# Side-chain swaps in a nanobody designed against an ArsR family regulator

The target is an ArsR family transcriptional regulator from the TACK group: MEPILEILKDGKWHSIKEIEEKTKLHEYKLQIIIGFLTNFNFVEMRKDRGEIKAAPDFLRIIRTEKPK

The starting binder is a 125-residue nanobody: QVQLQESGGGLVQAGGSLRLSCAASGGTFSIYDVGWFRQAPGKEREFVAASDLRSGSTYYADSVRGRFTISRDNAKNTVYLEMNSLKPEDTAVYYCAADTTFKFTVTRPEDYSFWGQGTQVTVSS

This is the structural model for those sequences.
Amino acid sequence: MEPILEILKDGKWHSIKEIEEKTKLHEYKLQIIIGFLTNFNFVEMRKDRGEIKAAPDFLRIIRTEKPK
Amino acid sequence: QVQLQESGGGLVQAGGSLRLSCAASGGTFSIYDVGWFRQAPGKEREFVAASDLRSGSTYYADSVRGRFTISRDNAKNTVYLEMNSLKPEDTAVYYCAADTTFKFTVTRPEDYSFWGQGTQVTVSS
């Protein structure tokens, strides 16, 4: 989950293909994780392009977190 | 098990309008996405429009954008495809499809597990 959040911190749209390549997670695992984030309204999707971005409220949270 | 039934097809003159209905029954609480696809004779099934029922987002193929509108009536478990400014190239069998799992895209037929039997739309010159 945290590697996906690092990708989303820029607040931009990212394709699922890009996320798969950067995280090395299989599409099936990404479906579970991103499905969870979508269910809690942490991400927005545009399904004609297969892309996600952090929802505005969630973006503020992940940008203010201090990495350890 | 989700069951889908299309209706509203028919013969219409070019420039005319039709509204297709896709009535869903059985397990409808689980539907994430509903899509409309069409297939002309001798051609592959192509994406027309879809609705993500959780977010309310709608998506359209470029060939129908601005002419077709997808909408829904949650109380009736029915999704509509309003087709305006119809052209002869819109002639096809129109299929309603649904899926009950999370998917990243709405444009691929292989991502939909449940399909109606189709309704014919014929647009004459």
């Amino acid at each position: 989950m945290e590697p996906i959040l690092e990708i989303l911190k820029d607040g931009k749209w990212h394709s699922i293909k890009e996320i798969e390549e950067k995280t090395k997670l299989h599409e099936y695992k990404l479906q579970i994780i991103i499905g969870f984030l979508t269910n809690f309204n942490f991400v927005e999707m545009r399904k004609d392009r297969g892309e996600i971005k952090a929802a505005p409220d969630f973006l503020r949270i992940i940008r203010t977190e201090k990495p350890k | 098990q989700v069951q889908l039934q299309e209706s509203g097809g028919g013969l219409v003159q070019a420039g005319g309008s039709l509204r297709l209905s896709c009535a869903a029954s059985g397990g409808t609480f689980s539907i994430y996405d509903v899509g409309w696809f069409r297939q002309a004779p001798g051609k592959e099934r192509e994406f027309v429009a879809a609705s993500d029922l959780r977010s309310g987002s709608t998506y359209y193929a470029d060939s129908v954008r601005g002419r077709f509108t997808i909408s829904r009536d949650n109380a009736k478990n029915t999704v509509y495809l309003e087709m305006n400014s119809l052209k002869p190239e819109d002639t096809a069998v129109y299929y309603c499809a649904a899926d009950t799992t999370f998917k990243f895209t709405v444009t691929r037929p292989e991502d939909y597990s449940f399909w109606g039997q189709g309704t014919q739309v014929t647009v004459s010159s």

The site combines target helix residues I16, E27, L30, Q31, I34, G35 and T38 with a strand and loop running from M45 to D48. The binder rests F102 and F104 of CDR3 against the helices and surrounds target K47 with D33, D52, Y59, K103 and V106. Numbering is sequential along each chain and follows no antibody scheme.

All structures are modelled, and every binding outcome is a prediction computed from them rather than a measurement. Each trial modifies the parent, the best design so far.

## Trial 1: Y32F

Binder Y32, in CDR1, grazes target N39. Removing its hydroxyl leaves predicted binding about the same, and the parent stays. F32 has no stable contact, which suggests that the brush with N39 matters little.

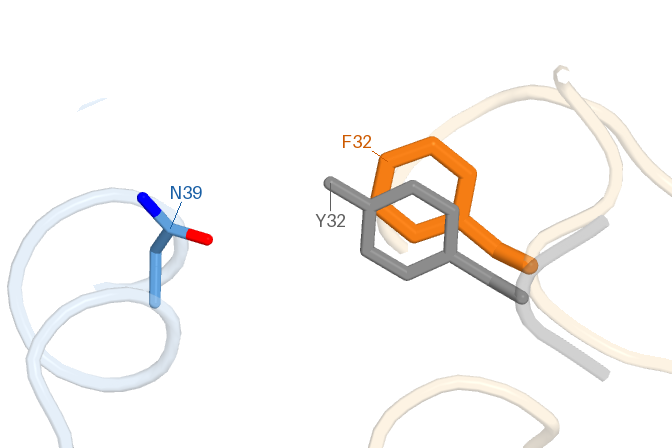
Y32F is shown near target N39, with the old side chain gray, the new one orange and the target blue. The close-ups each come from a single predicted structure, whose polar contacts are dashed; only those that persist from model to model count as bonds in the text.

## Trial 2: S113A

Binder S113, in CDR3, makes no lasting contact with the target. Alanine comes out level in the prediction and is not kept. It finds no partner either, so the hydroxyl appears dispensable.

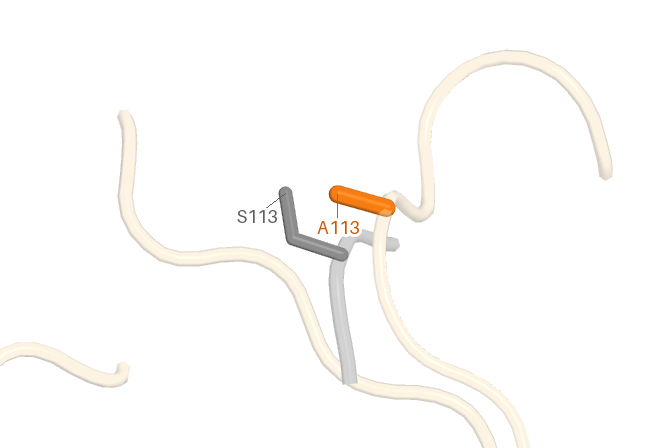
S113A is shown with no target residue close enough to draw.

## Trial 3: F104L

Binder F104 lies against target I16, E27, L30, Q31, I34 and M45. Leucine is predicted to bind better, and F104L joins the parent.

L104 keeps all these neighbors except M45. Elsewhere, binder Y59 loses a hydrogen bond to the target K47 backbone, and binder D111 approaches the like charge of target E27. Neither change looks helpful, so the gain may reflect an easier fit for a smaller, still hydrophobic side chain.

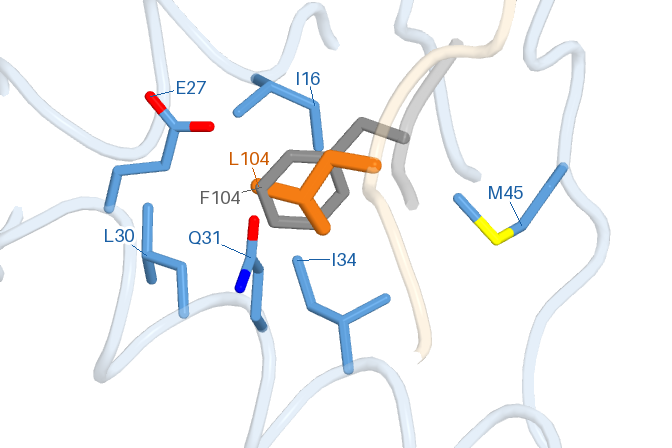
F104L is shown among target I16, E27, L30, Q31, I34 and M45.

## Trial 4: K103V

Binder K103 hydrogen-bonds to target K47 through its backbone. Valine comes out far behind in the prediction and is dropped. The variant has no reliable docked arrangement, so its contacts cannot be read. Valine branches close to the backbone and may disfavor the shape CDR3 adopts here.

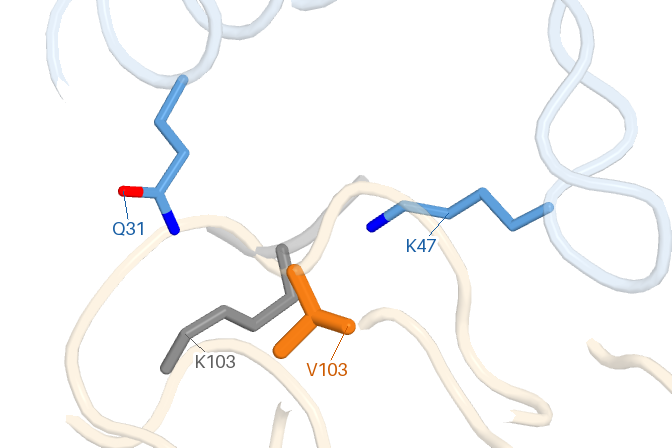
K103V is shown with target Q31 and K47.

## Trial 5: Y59D

Binder Y59, in CDR2, rests along target R46, K47 and D48. Aspartate is expected to hurt severely, and the parent stands. No dependable complex emerges. A short carboxylate probably cannot replace the ring's broad surface, and target D48 may repel it despite the basic residues nearby.

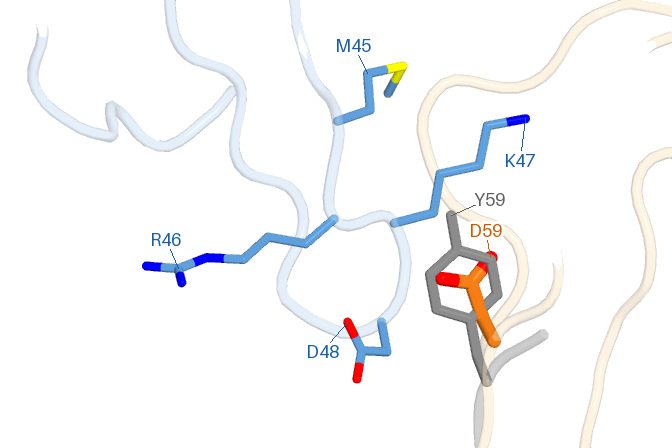
Y59D is shown beside target M45, R46, K47 and D48.

## Trial 6: V106Q

Binder V106 leans on target K47, and their backbones share a hydrogen bond. With glutamine the modelled interaction gets weaker, so valine stays. Q106 still touches K47, as binder F102 now does, but the backbone bond is gone. Compact valine may hold the main chains in better register than a long polar residue does.

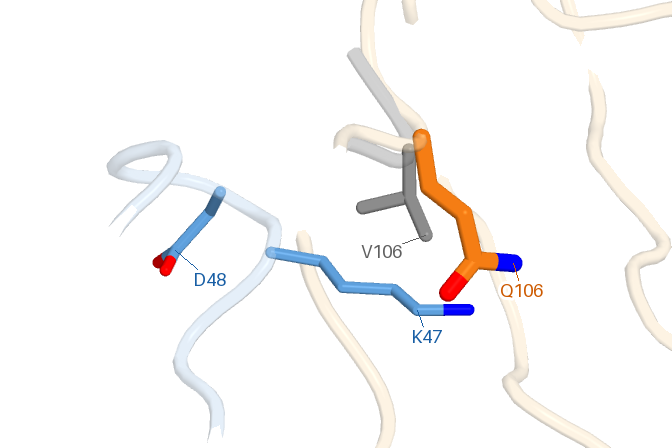
V106Q is shown with target K47 and D48.

## Trial 7: T101R+T105Y

In the binder's CDR3, T101 has no stable contact, while T105 only skims target K47 and G50. The pair is predicted to boost binding greatly, and both swaps enter the parent.

Y105 settles against target I16 and G50, whereas R101 has no steady partner. Binder F102 adds a backbone hydrogen bond to target Q31 and contact with K47. The tyrosine ring plausibly covers surface that threonine cannot reach, although the trial does not separate the two swaps.

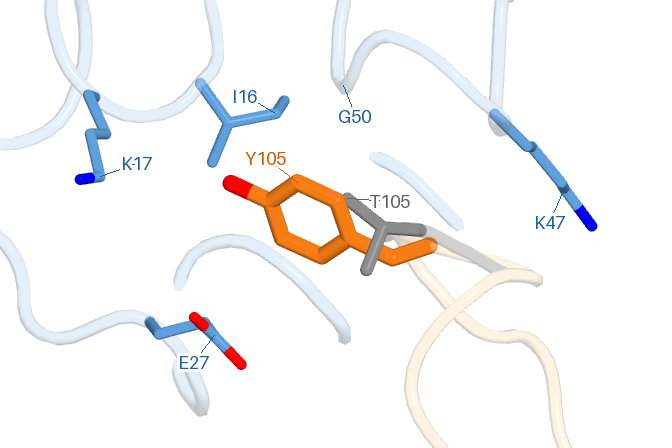
T105Y is shown among target I16, K17, E27, K47 and G50.

## Trial 8: L104D+Y105D

Binder L104 sits on the target helices from I16 to I34, and Y105 covers target I16 and G50. The double aspartate is predicted to bind far worse and is discarded. Its placement on the target is uncertain. Carboxylates are costly to strip of water, which probably makes them poor partners for this largely nonpolar patch.

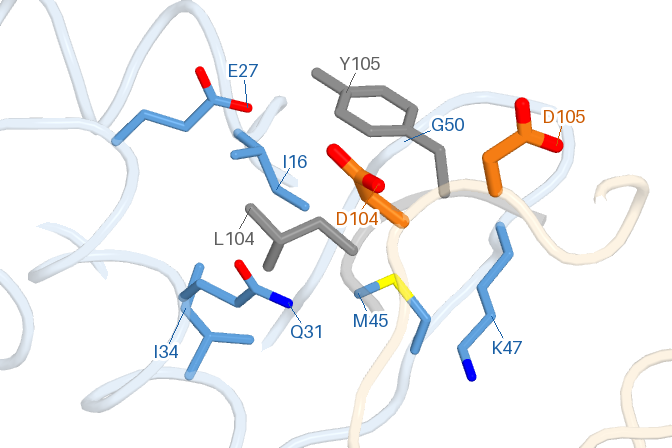
L104D+Y105D is shown with target I16, E27, Q31, I34, M45, K47 and G50.

## Trial 9: S57D

Binder S57, in CDR2, has no persistent target partner. Aspartate makes essentially no difference to the prediction, and the parent is unchanged. D57 also stays unengaged, so its charge presumably remains in water.

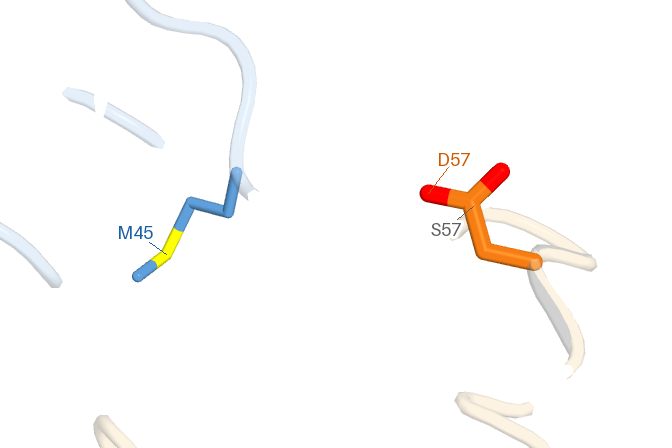
S57D is shown near target M45.

## Trial 10: V106E

Binder V106 still provides packing and a backbone hydrogen bond at target K47. Glutamate is predicted to diminish binding sharply and is not adopted.

E106 touches K47 and forms a salt bridge with it, but the backbone bond disappears, as it does with glutamine. Binder D33 also loses its own bridge to K47. The added acid seems to compete for a lysine that is already well paired.

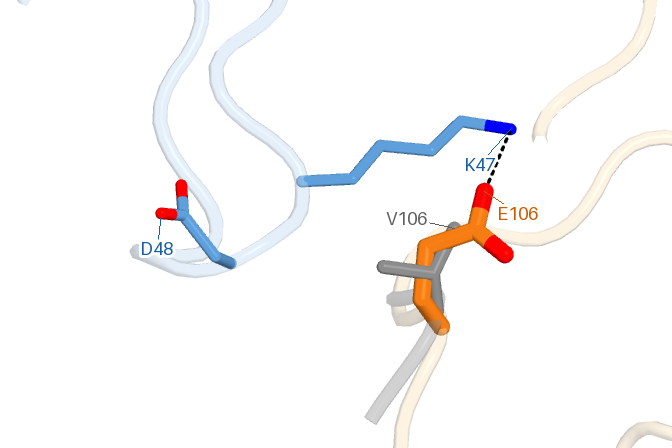
V106E is shown with target K47 and D48.

## Trial 11: F102W

Binder F102 nestles among target Q31, I34, G35, T38, M45 and K47. Tryptophan makes the modelled interaction much weaker, so phenylalanine remains. W102 has the same neighbors but lacks the backbone hydrogen bond to Q31, and binder Y59 loses touch with target R46. The larger ring may push the binder slightly out of position.

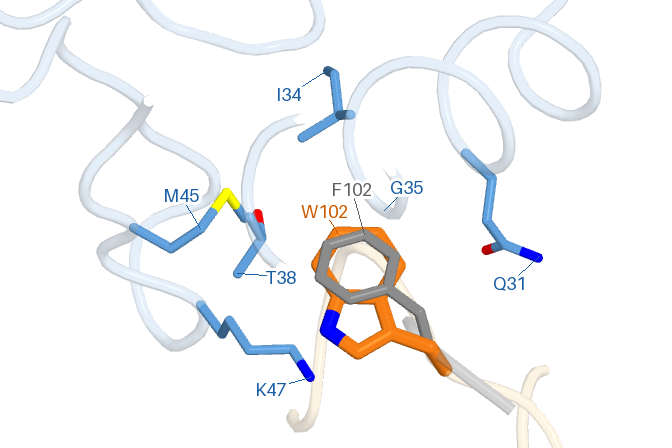
F102W is shown among target Q31, I34, G35, T38, M45 and K47.

## Trial 12: Y59Q+Y105N

Binder Y59 lines target R46 to D48, while Y105 meets target I16 and G50. Replacing both rings with amides comes out far behind in the prediction, and neither swap is kept. The variant cannot be placed with confidence. Lost aromatic packing is a likely cause, but each position's share is unknown.

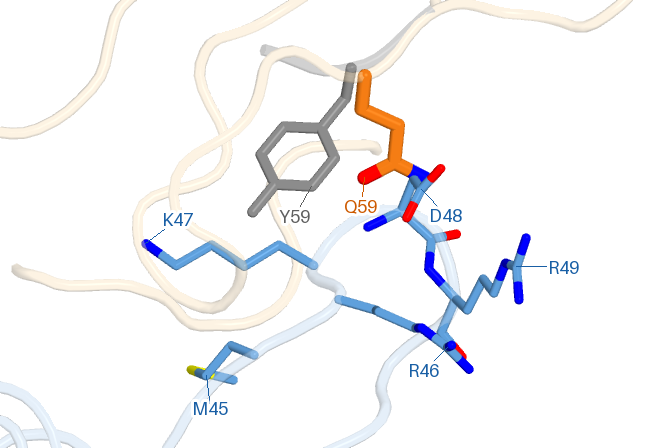
Y59Q, overlaid on the parent's pose, is shown with target M45, R46, K47, D48 and R49.

## Trial 13: R54N+F102T

Binder R54, in CDR2, has no stable contact, whereas F102 spans the target surface from Q31 and T38 to M45 and K47. Together the swaps are expected to hurt badly, and the parent holds.

T102 keeps the backbone bond to Q31 but packs only against G35, and binder D33 loses its salt bridge to K47. New hydrogen bonds link binder N54 to target N39 and binder Y59 to the target M45 backbone. These polar gains apparently cannot offset the lost ring and bridge.

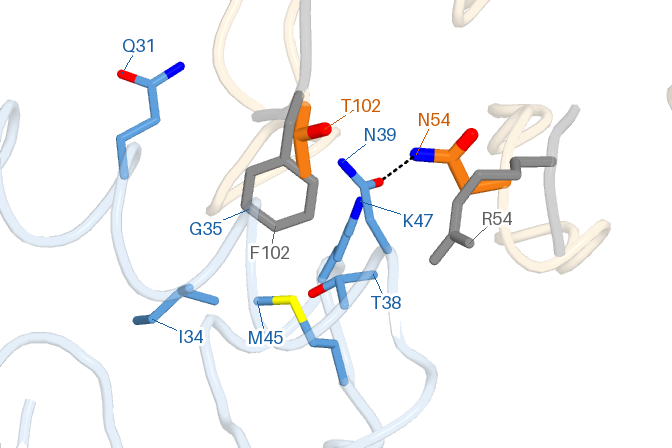
R54N+F102T is shown with target Q31, I34, G35, T38, N39, M45 and K47.

## Trial 14: L104N

Binder L104 contacts target I16, E27, L30, Q31 and I34. Asparagine, similar in size but polar, is predicted to bind worse and is set aside. N104 retains only I16 and Q31, adding a backbone hydrogen bond to the latter. Binder F102 meanwhile loses its own bond to Q31 and its contact with target K47. The position appears to need hydrophobic character as well as suitable size.

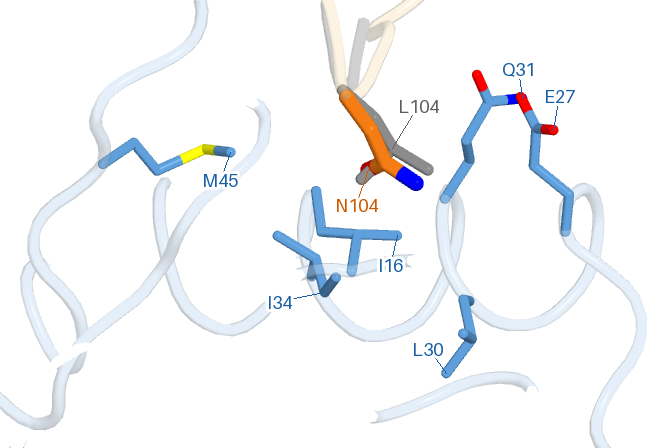
L104N is shown among target I16, E27, L30, Q31, I34 and M45.

## Trial 15: F29S

Binder F29, in CDR1, makes no lasting target contact. Serine comes out ahead in the prediction, and F29S is carried forward. S29 is equally unengaged, although binder V106 gains contact with target D48 and binder F102 loses contact with target K47. These shifts do not clearly explain the gain, which may arise indirectly through loop shape.

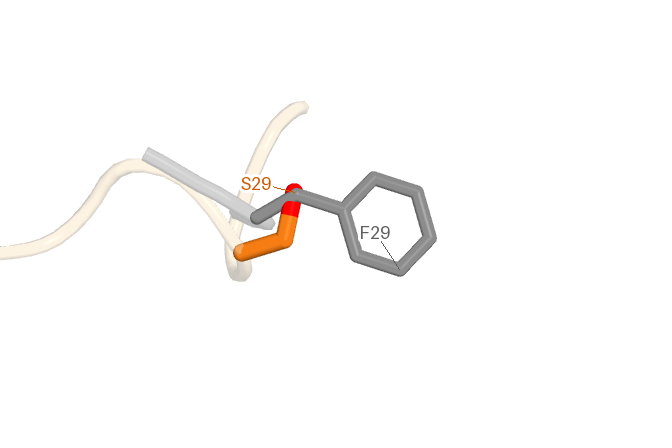
F29S is shown with no target residue near enough to draw.

## Trial 16: D33E

Binder D33, in CDR1, forms a salt bridge with target K47. Glutamate is predicted to bind about equally well, and the parent keeps aspartate. E33 preserves the bridge, suggesting that the flexible lysine accommodates either length of acid.

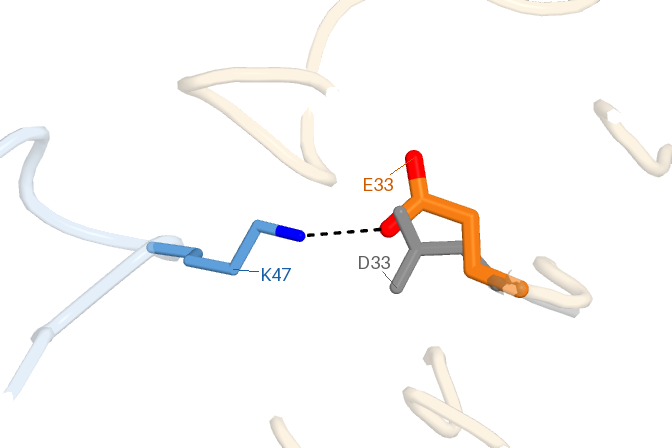
D33E is shown with target K47.

## Trial 17: L104M+Y105V

In the current parent, L104 touches target I16, E27, Q31 and I34, and Y105 touches target I16 and G50. With these swaps the modelled interaction gets far weaker, and both are rejected.

M104 keeps leucine's neighbors and adds target L30, but V105 merely grazes target K47 and G50. Binder V106 also loses target D48. The contacts point to the missing tyrosine as the likelier cause, though neither swap is tested alone.

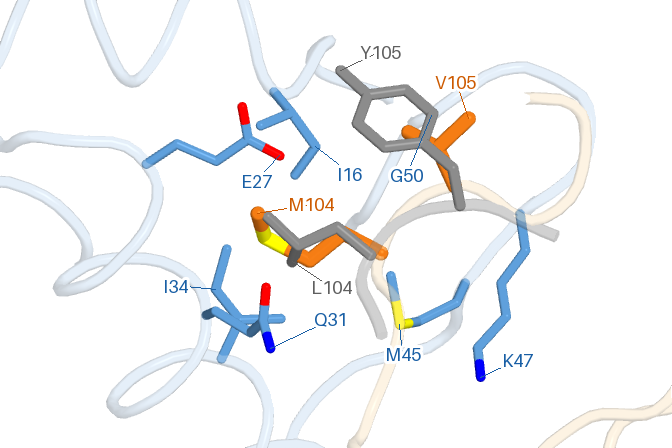
L104M+Y105V is shown with target I16, E27, Q31, I34, M45, K47 and G50.

## Final design: F29S+T101R+F104L+T105Y

The best design overall is: QVQLQESGGGLVQAGGSLRLSCAASGGTSSIYDVGWFRQAPGKEREFVAASDLRSGSTYYADSVRGRFTISRDNAKNTVYLEMNSLKPEDTAVYYCAADTRFKLYVTRPEDYSFWGQGTQVTVSS

It is predicted to bind far better than the starting nanobody, and its interface is modelled with confidence. Alongside the contacts carried forward, binder T107 rests on target D48. Binder R108 forms a salt bridge with target E27, which may temper repulsion from nearby binder D111.

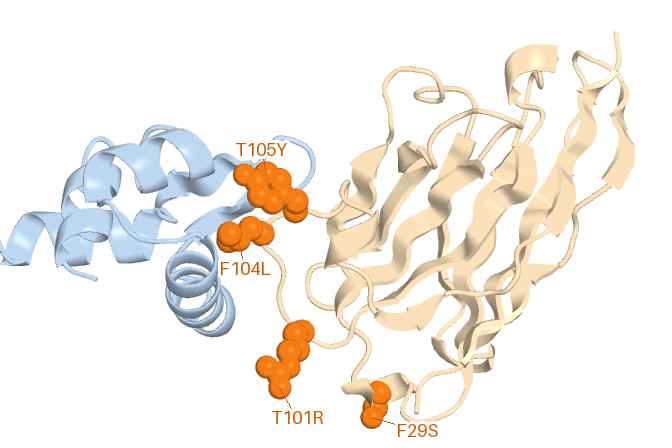
The final complex is shown with the target pale blue, the binder pale orange and the side chains changed by F29S+T101R+F104L+T105Y as orange spheres.

## What the target wants from a binder

Against the target helices, the predictions favor closely sized hydrophobic side chains in CDR3: phenylalanine over tryptophan at 102, and leucine over phenylalanine or asparagine at 104. Tyrosine at 105, covering target I16 and G50, also appears favored, although that evidence comes entirely from paired swaps.

Around target K47, the favored binder has acids at 33 and 52, with either aspartate or glutamate serving at 33. It also keeps tyrosine at 59, along with K103 and V106 and their backbone hydrogen bonds. Away from the contacts, serine is preferred to phenylalanine at 29, while the swaps tried at 32, 57 and 113 are neutral.

The predictions argue against trading interface rings for small or polar residues, placing acids on the hydrophobic patch, or putting valine at 103 or a long polar side chain at 106. A new salt bridge or hydrogen bond is not expected to help here when it comes at the cost of existing packing or backbone pairing.